Substitutions in a minibinder against Campylobacter jejuni biotin synthase

The target is biotin synthase from Campylobacter jejuni, the enzyme that inserts sulfur into dethiobiotin to make biotin. The site combines hydrophobic side chains from strands and loops with polar loop residues and lysine-bearing helices.

The target sequence is: MQIMLCAISNIASGNCSEDCKYCTQSAHVKTDIQKYRRKELSQIVLEAKMAKKNEALGFCLVTAGLGLDDEKLEYVCEAAKAVQKEAPNLLLIACNGMASVEQLKELKKAGIFSYNHNLESSKEFFPQICTTHTWESRFQTNLNAKEAGLMLCCGGIYGMGESEEDRLSFRKSLQELQPFSTPINFFIANENLKLQVPRLSVDEALKIVRDTKEALPQSVVMVAGGREVVLRERQYEIFQAGAGAIVIGDYLTTKGEEPSQDIIKLKEMGFTFASECH

The starting design is a helical minibinder of 92 residues: SDEEKVTEAANLARQLTFAAGWLERNGPDVLPFVDEYIKDLVEDLLEYAEESPNALDEIKRIIDEWIASGGKSSDPAYLEFKKKFDALVAAR

The two are predicted to dock like this:
Amino acid sequence: MQIMLCAISNIASGNCSEDCKYCTQSAHVKTDIQKYRRKELSQIVLEAKMAKKNEALGFCLVTAGLGLDDEKLEYVCEAAKAVQKEAPNLLLIACNGMASVEQLKELKKAGIFSYNHNLESSKEFFPQICTTHTWESRFQTNLNAKEAGLMLCCGGIYGMGESEEDRLSFRKSLQELQPFSTPINFFIANENLKLQVPRLSVDEALKIVRDTKEALPQSVVMVAGGREVVLRERQYEIFQAGAGAIVIGDYLTTKGEEPSQDIIKLKEMGFTFASECH
Amino acid sequence: SDEEKVTEAANLARQLTFAAGWLERNGPDVLPFVDEYIKDLVEDLLEYAEESPNALDEIKRIIDEWIASGGKSSDPAYLEFKKKFDALVAAR
Repeated sequence: MQIMLCAISNIASGNCSEDCKYCTQSAHVKTDIQKYRRKELSQIVLEAKMAKKNEALGFCLVTAGLGLDDEKLEYVCEAAKAVQKEAPNLLLIACNGMASVEQLKELKKAGIFSYNHNLESSKEFFPQICTTHTWESRFQTNLNAKEAGLMLCCGGIYGMGESEEDRLSFRKSLQELQPFSTPINFFIANENLKLQVPRLSVDEALKIVRDTKEALPQSVVMVAGGREVVLRERQYEIFQAGAGAIVIGDYLTTKGEEPSQDIIKLKEMGFTFASECH
Repeated sequence: SDEEKVTEAANLARQLTFAAGWLERNGPDVLPFVDEYIKDLVEDLLEYAEESPNALDEIKRIIDEWIASGGKSSDPAYLEFKKKFDALVAAR
């Protein structure tokens, strides 16, 4: 009955040089998503405080683009330190693309708990969705994060047209990494994306959660993108399927003045939320 | 600065209590790198505690609150840390 809540801040977004068919940040994709260079540190801190008010334990600092460079690394480190100072008691996650061991060690020193770099799919399927970088480079970044002493957050996107054999291969790759947490994102076609496939059914999505937890019984299975759209009114059945975490963000649409609808509903169902102590 | 050290130490202390508590709740079959993560944290925490009395006090506050709320760990790296940390506190 105890679950972990995680919030995301897109602290640097915009035109990415990569051709990932699932990503709205690509320079190869036109989208309605708000694009900007960098958030001010004060805005990031405000979002962290709002996330904590909404029972979030995890707070993820997300940047668009292929990976870290010196300027981006410095910026993310500054953001992490500002959040630690002004909104303590959050477990900070960084999602900044490909990174070296040395860059990841700097993130750890700045207070990052976990690094998120998804494999996104099986090795075999990945070339169908991205040609400007390799699946192997994503795998290597996870090895680098482990060597740097960060907790791994590694998962992917489901419902992109991959086969059941691809999903099995993907689970085997995740088993090799043994991540602390594994995000499940459900793909949703957007008119601006080249990848146009039918949306997963609710039963298929729930089976993906079950299969993931069965393959990774020691990992926190986190249901992130596409949860509300794909699962609709059945979205909280994921916890019976083995999920232990979700991403929340609906409080942003209310400007943080009201509790998240996820929190209201989950409290009604008798769930409790993980804290720094347990 | 000393203020920066205190903030960094507090964050690491919170990460330690989370990781140690999570490992304790999930038993000895949890992922091996969680124990290595704890080992790295405790080295940094002891360094902060030796360098800054204010950091030592803040680390103590966080860990004491965690224990008072029912937090515990049988992890060897945590136990060794706690022994050394308590000695630093007593030396104040």

All structures and binding effects here are model predictions, so experiments might show something different. Each mutant is made from the best design so far, called the current lead, and compared with it.

The first mutant changes R to N at position 14, in helix 1 of the binder. The arginine hydrogen-bonds to target N89 and forms a salt bridge with target E276, packing against both. Predicted binding deteriorates versus the current lead. No reliable pose emerges, but asparagine may be too short to lie against N89.

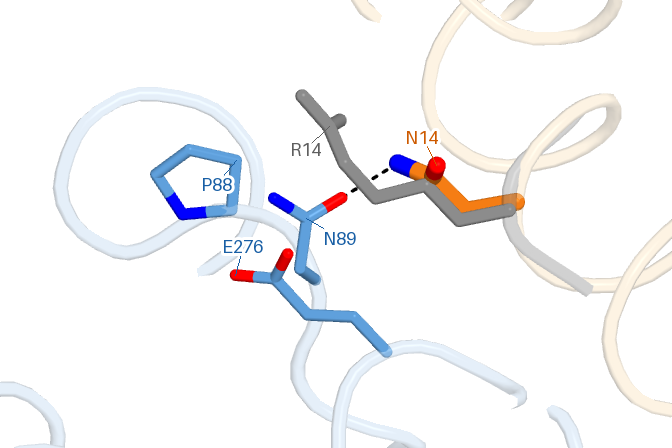
R to N at binder position 14, with the old side chain gray, the new one orange, and target P88, N89 and E276 blue. The close-ups each come from a single predicted structure, whose polar contacts are dashed; the description keeps to bonds found in a majority of the models.

One turn earlier, binder N11 rests against target Q84 and hydrogen-bonds to it. Changing N to H at position 11 is predicted to be unfavorable for binding. The mutant cannot be placed with confidence, though a bulkier ring plausibly fails to reproduce the small amide's hydrogen-bond geometry.

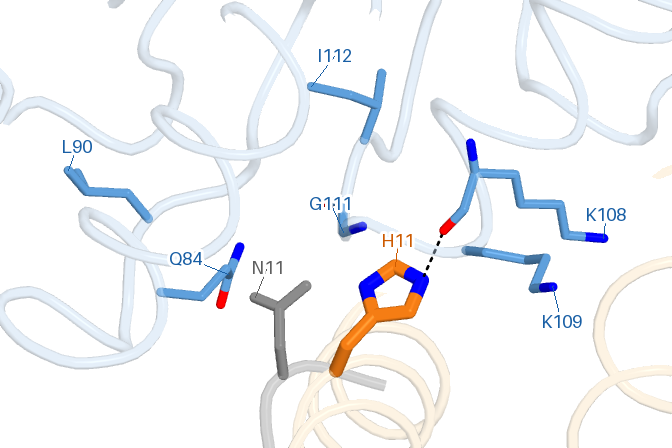
N to H at position 11, with target Q84, L90, G111 and I112.

Changing E to L at position 3 replaces a helix 1 glutamate that has no consistent contact with the target. The substitution leaves computed affinity about the same, and the current lead stays. Leucine finds no lasting partner either, which suggests that there is no hydrophobic surface within reach.

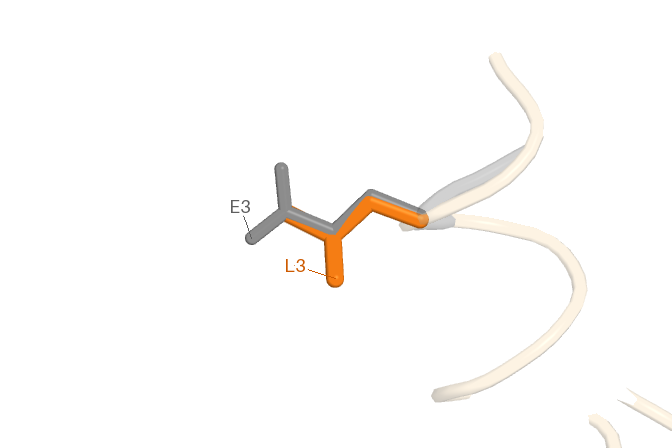
E to L at position 3, with the old binder overlaid on the new pose and no target residue near enough to draw.

Binder Q15, in helix 1, hydrogen-bonds to the backbone of target G111 and lies against target F113. After a change of Q to R at position 15, the binder is expected to bind far less tightly. There is no dependable pose to inspect, but a long, charged side chain probably fits poorly where a neutral amide meets the target backbone.

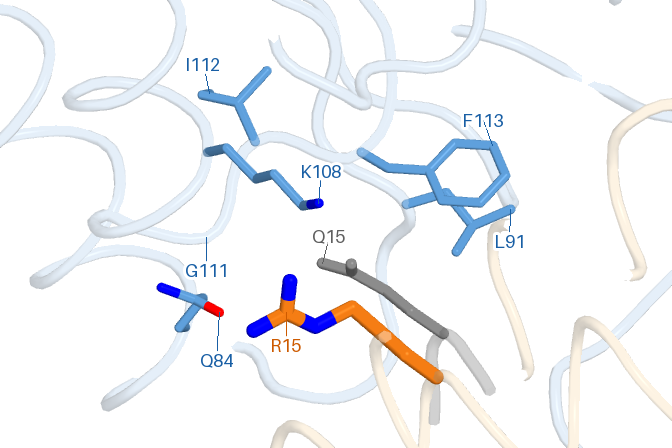
Q to R at position 15, with target L91, G111 and F113.

The next mutant changes E to R at position 3, reversing the charge of the glutamate that lacks a steady partner. Modeling suggests that the binder loses affinity, and the pose is uncertain. Since leucine is tolerated, the likelier cause is the added positive charge, perhaps repelled by nearby target K85.

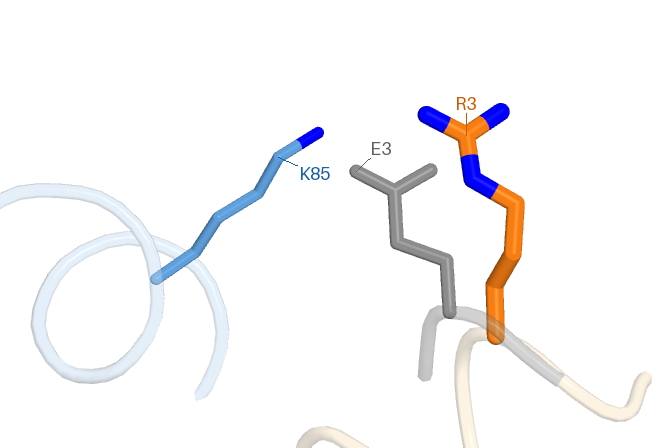
E to R at position 3, with target K85.

In helix 2, binder D40 forms a salt bridge with target K108. Changing D to G at position 40 gives essentially no change in predicted binding and is not carried forward. Glycine makes no steady contact, while binder R25 and F33 lose touch with target H278 and K146, respectively. These interactions seem to contribute little, as is common for salt bridges exposed to water.

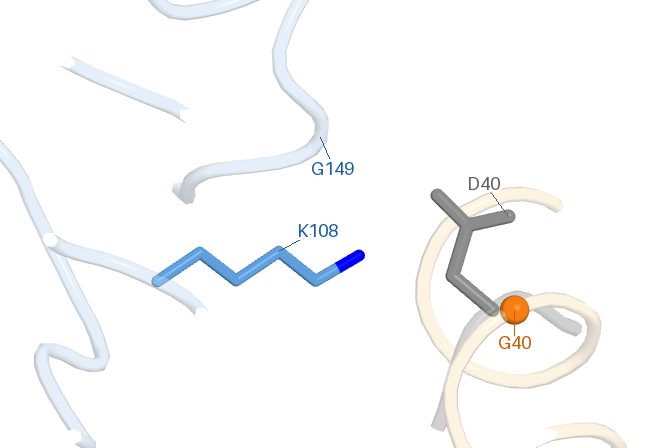
D to G at position 40, with target K108 and G149.

Binder F18 projects from helix 1 into a hydrophobic cluster of target M4, L57, L91, F113 and F180. With F to W at position 18, modeled binding deteriorates versus the current lead. No trustworthy pose results, and the larger indole may simply exceed the available space.

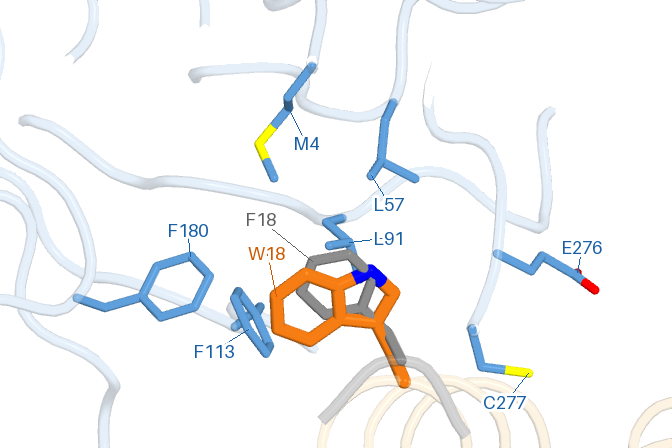
F to W at position 18, with target M4, L57, L91, F113 and F180.

In helix 2, binder F33 lies against target K146 and M151. Changing F to Q at position 33 is predicted to be favorable for binding, and this mutant becomes the current lead. Glutamine keeps the M151 contact and adds a hydrogen bond to the backbone of target Q178. The gain probably comes from satisfying a polar backbone group, which a phenyl ring cannot do.

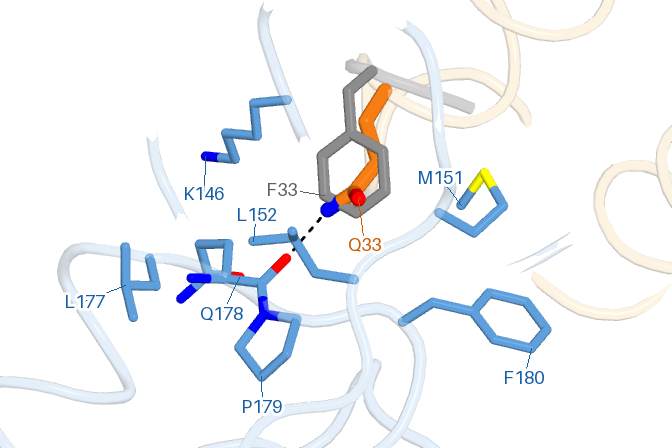
F to Q at position 33, with target K146, M151 and Q178.

In this lead, binder R14 touches target N89 and hydrogen-bonds to it, without the earlier salt bridge. Changing R to Y at position 14 greatly increases computed affinity, so Y14 joins Q33 in the current lead. Tyrosine lies against N89 without the hydrogen bond, and binder W22 regains a contact with target V220 seen in the starting design. The contacts do not fully explain so large a gain. A rigid ring may cover this loop at less entropic cost than flexible arginine, while offering reach that asparagine lacks.

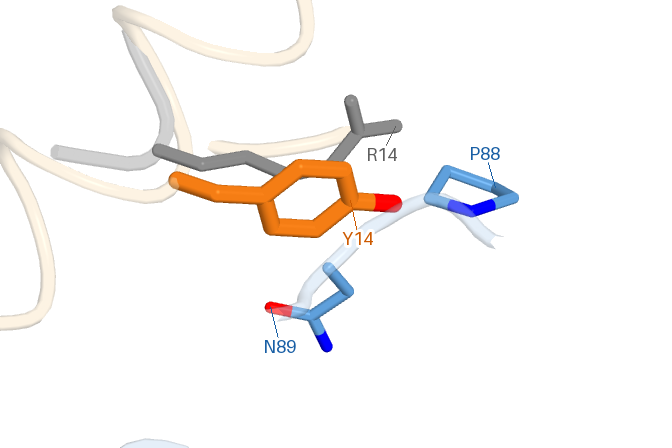
R to Y at position 14, with target P88 and N89.

Binder L31, in the loop between helices 1 and 2, nestles against target Q178 and Q218. After a change of L to F at position 31, the binder is expected to bind far less tightly. The ring settles instead on target K146, L150 and M151. Binder Q33 now touches K146 and loses its hydrogen bond to Q178, while binder V34 leaves target F180. The ring apparently cannot occupy leucine's place and disturbs its neighbors.

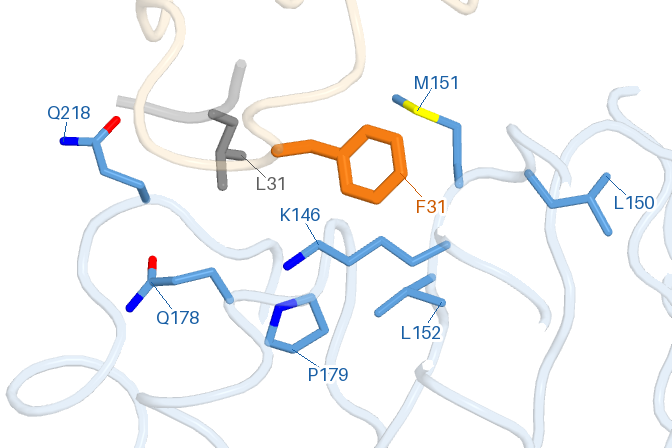
L to F at position 31, with target K146, L150, M151, Q178 and Q218.

Changing Q to D at position 33 replaces the glutamine that touches target M151 and bonds to the Q178 backbone. Modeling suggests that the binder loses affinity. Aspartate trades those contacts for a salt bridge with target K146. Binder Y14 gains contacts along target N89 to L91, but binder W22 and Y37 lose target V220 and G149, respectively. Like phenylalanine, aspartate cannot donate a side-chain hydrogen bond, which may explain why both trail glutamine.

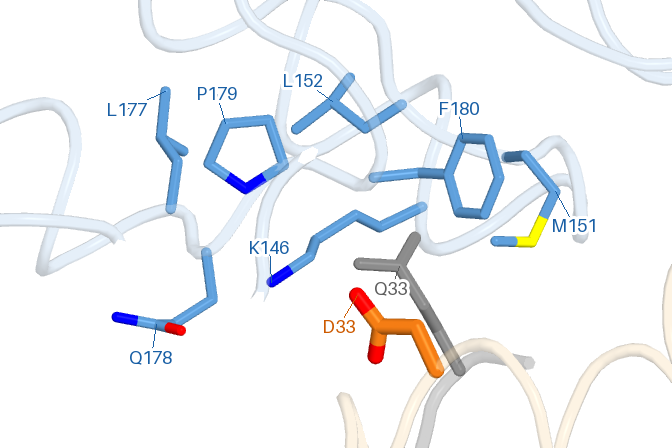
Q to D at position 33, with target K146, M151 and Q178.

Changing F to Y at position 18 adds a hydroxyl to the ring seated among target M4, L57, L91, F113 and F180. The prediction is a worse binder. Tyrosine loses M4 while keeping the rest of the cluster, and burying its hydroxyl probably carries a desolvation cost. Together with the tryptophan result, this suggests a snug, nonpolar pocket.

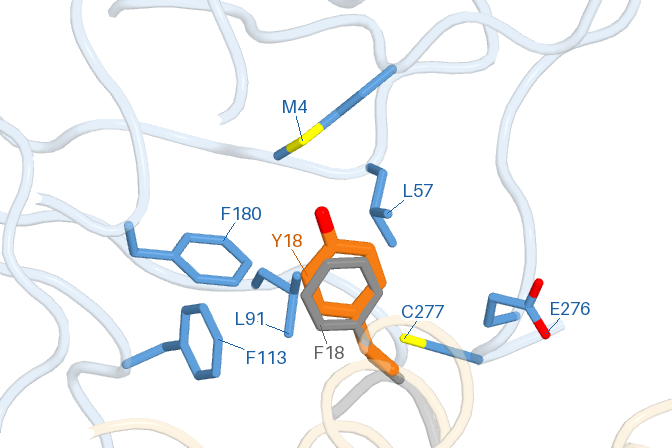
F to Y at position 18, with target M4, L57, L91, F113 and F180.

Another mutant changes Q to K at position 15, where glutamine engages target F113 and the G111 backbone. Predicted binding deteriorates versus the current lead. Lysine preserves these interactions, and binder Y14 and L31 pick up target P88 and F180, respectively. However, binder N11 loses its own hydrogen bond to the G111 backbone, and binder Y37 leaves target G149. As with arginine, a long cation seems to disturb a spot suited to neutral amides.

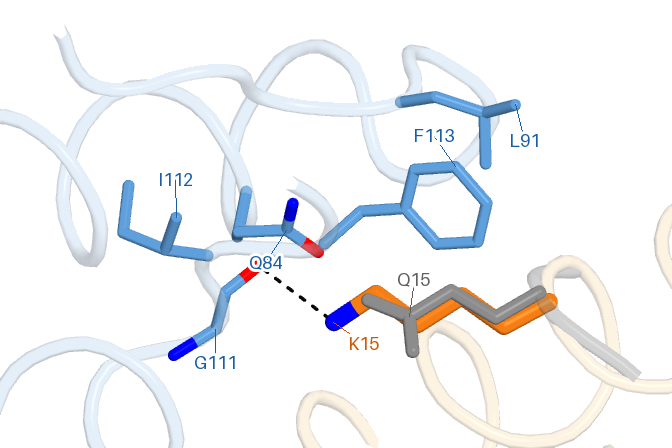
Q to K at position 15, with target L91, G111 and F113.

Changing L to E at position 31 puts a charge on the loop residue that rests against target Q178 and Q218. The substitution is predicted to be strongly unfavorable for binding. Glutamate holds no stable contact, and binder T7 and V34 separate from target K85 and F180, respectively. The carboxylate probably prefers water, leaving the loop unanchored. With phenylalanine also disfavored, both shape and hydrophobicity appear to matter here.

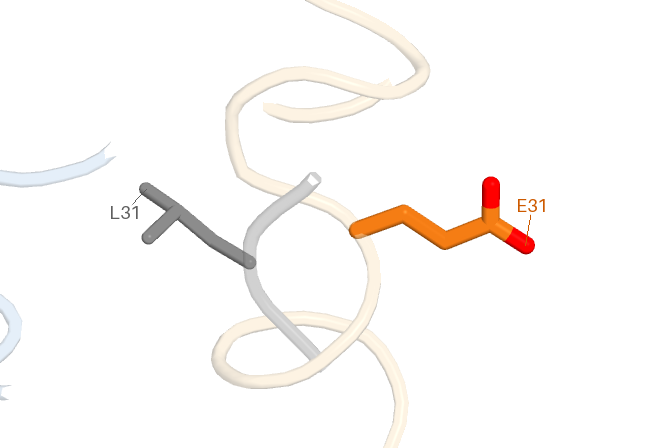
L to E at position 31, with the old binder overlaid on the new pose and no target residue near enough to draw.

In helix 1, binder E8 only grazes target Q84. Changing E to M at position 8 increases computed affinity, and this mutant becomes the current lead. Methionine lies across target A110 and G111, where a flexible, nonpolar chain can plausibly cover surface that glutamate leaves open. Binder Y14 also gains a hydrogen bond to the target N89 backbone and contacts with L90 and L91. The same Y14 contacts appear in the less favorable D33 mutant, so they alone do not ensure a gain.

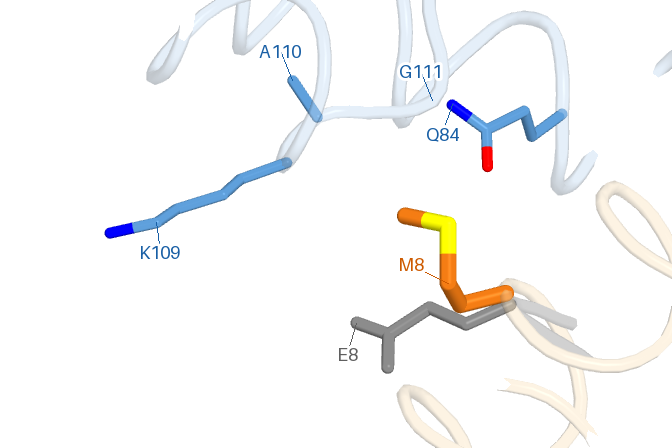
E to M at position 8, with target Q84, A110 and G111.

The best design overall combines E to M at position 8, R to Y at position 14 and F to Q at position 33. It is predicted to bind far better than the starting design, with a confidently modeled interface. Its sequence is: SDEEKVTMAANLAYQLTFAAGWLERNGPDVLPQVDEYIKDLVEDLLEYAEESPNALDEIKRIIDEWIASGGKSSDPAYLEFKKKFDALVAAR

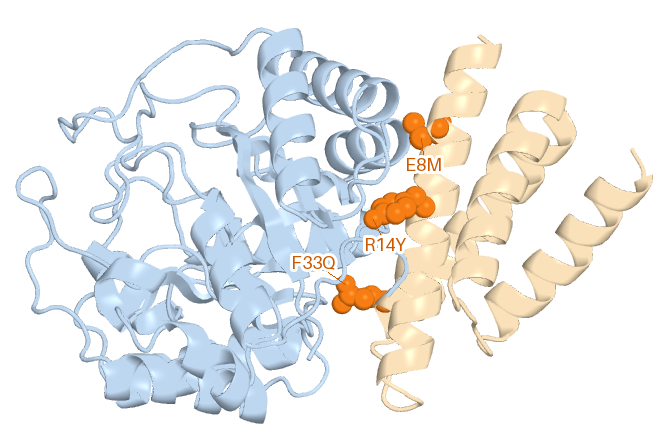
The whole final complex, with the target pale blue, the binder pale orange, and the side chains that differ from the start as orange spheres.

Against this target, the predictions favor well-fitted nonpolar side chains flanked by neutral amides that reach the target backbone. On binder helix 1, that means phenylalanine at 18 in the hydrophobic cluster, tyrosine at 14 along target N89 to L91, methionine at 8 over target A110 and G111, and asparagine at 11 and glutamine at 15 bonded to the G111 backbone. Farther along, they favor leucine at 31 against target Q178, F180 and Q218, and glutamine at 33, which in the final model bonds to the backbone of target L152 and Q178. Binder W22, V34 and Y37 add hydrophobic packing, although no mutant tests them.

The salt bridges from binder E3 and D40 to target K85 and K108 appear in the final model, but each acid could be replaced in the starting design at little predicted cost. The predictions disfavor positive charge at 3 or 15, histidine at 11, a short amide at 14, a larger or more polar ring at 18, and phenylalanine or an acidic side chain at 31 or 33.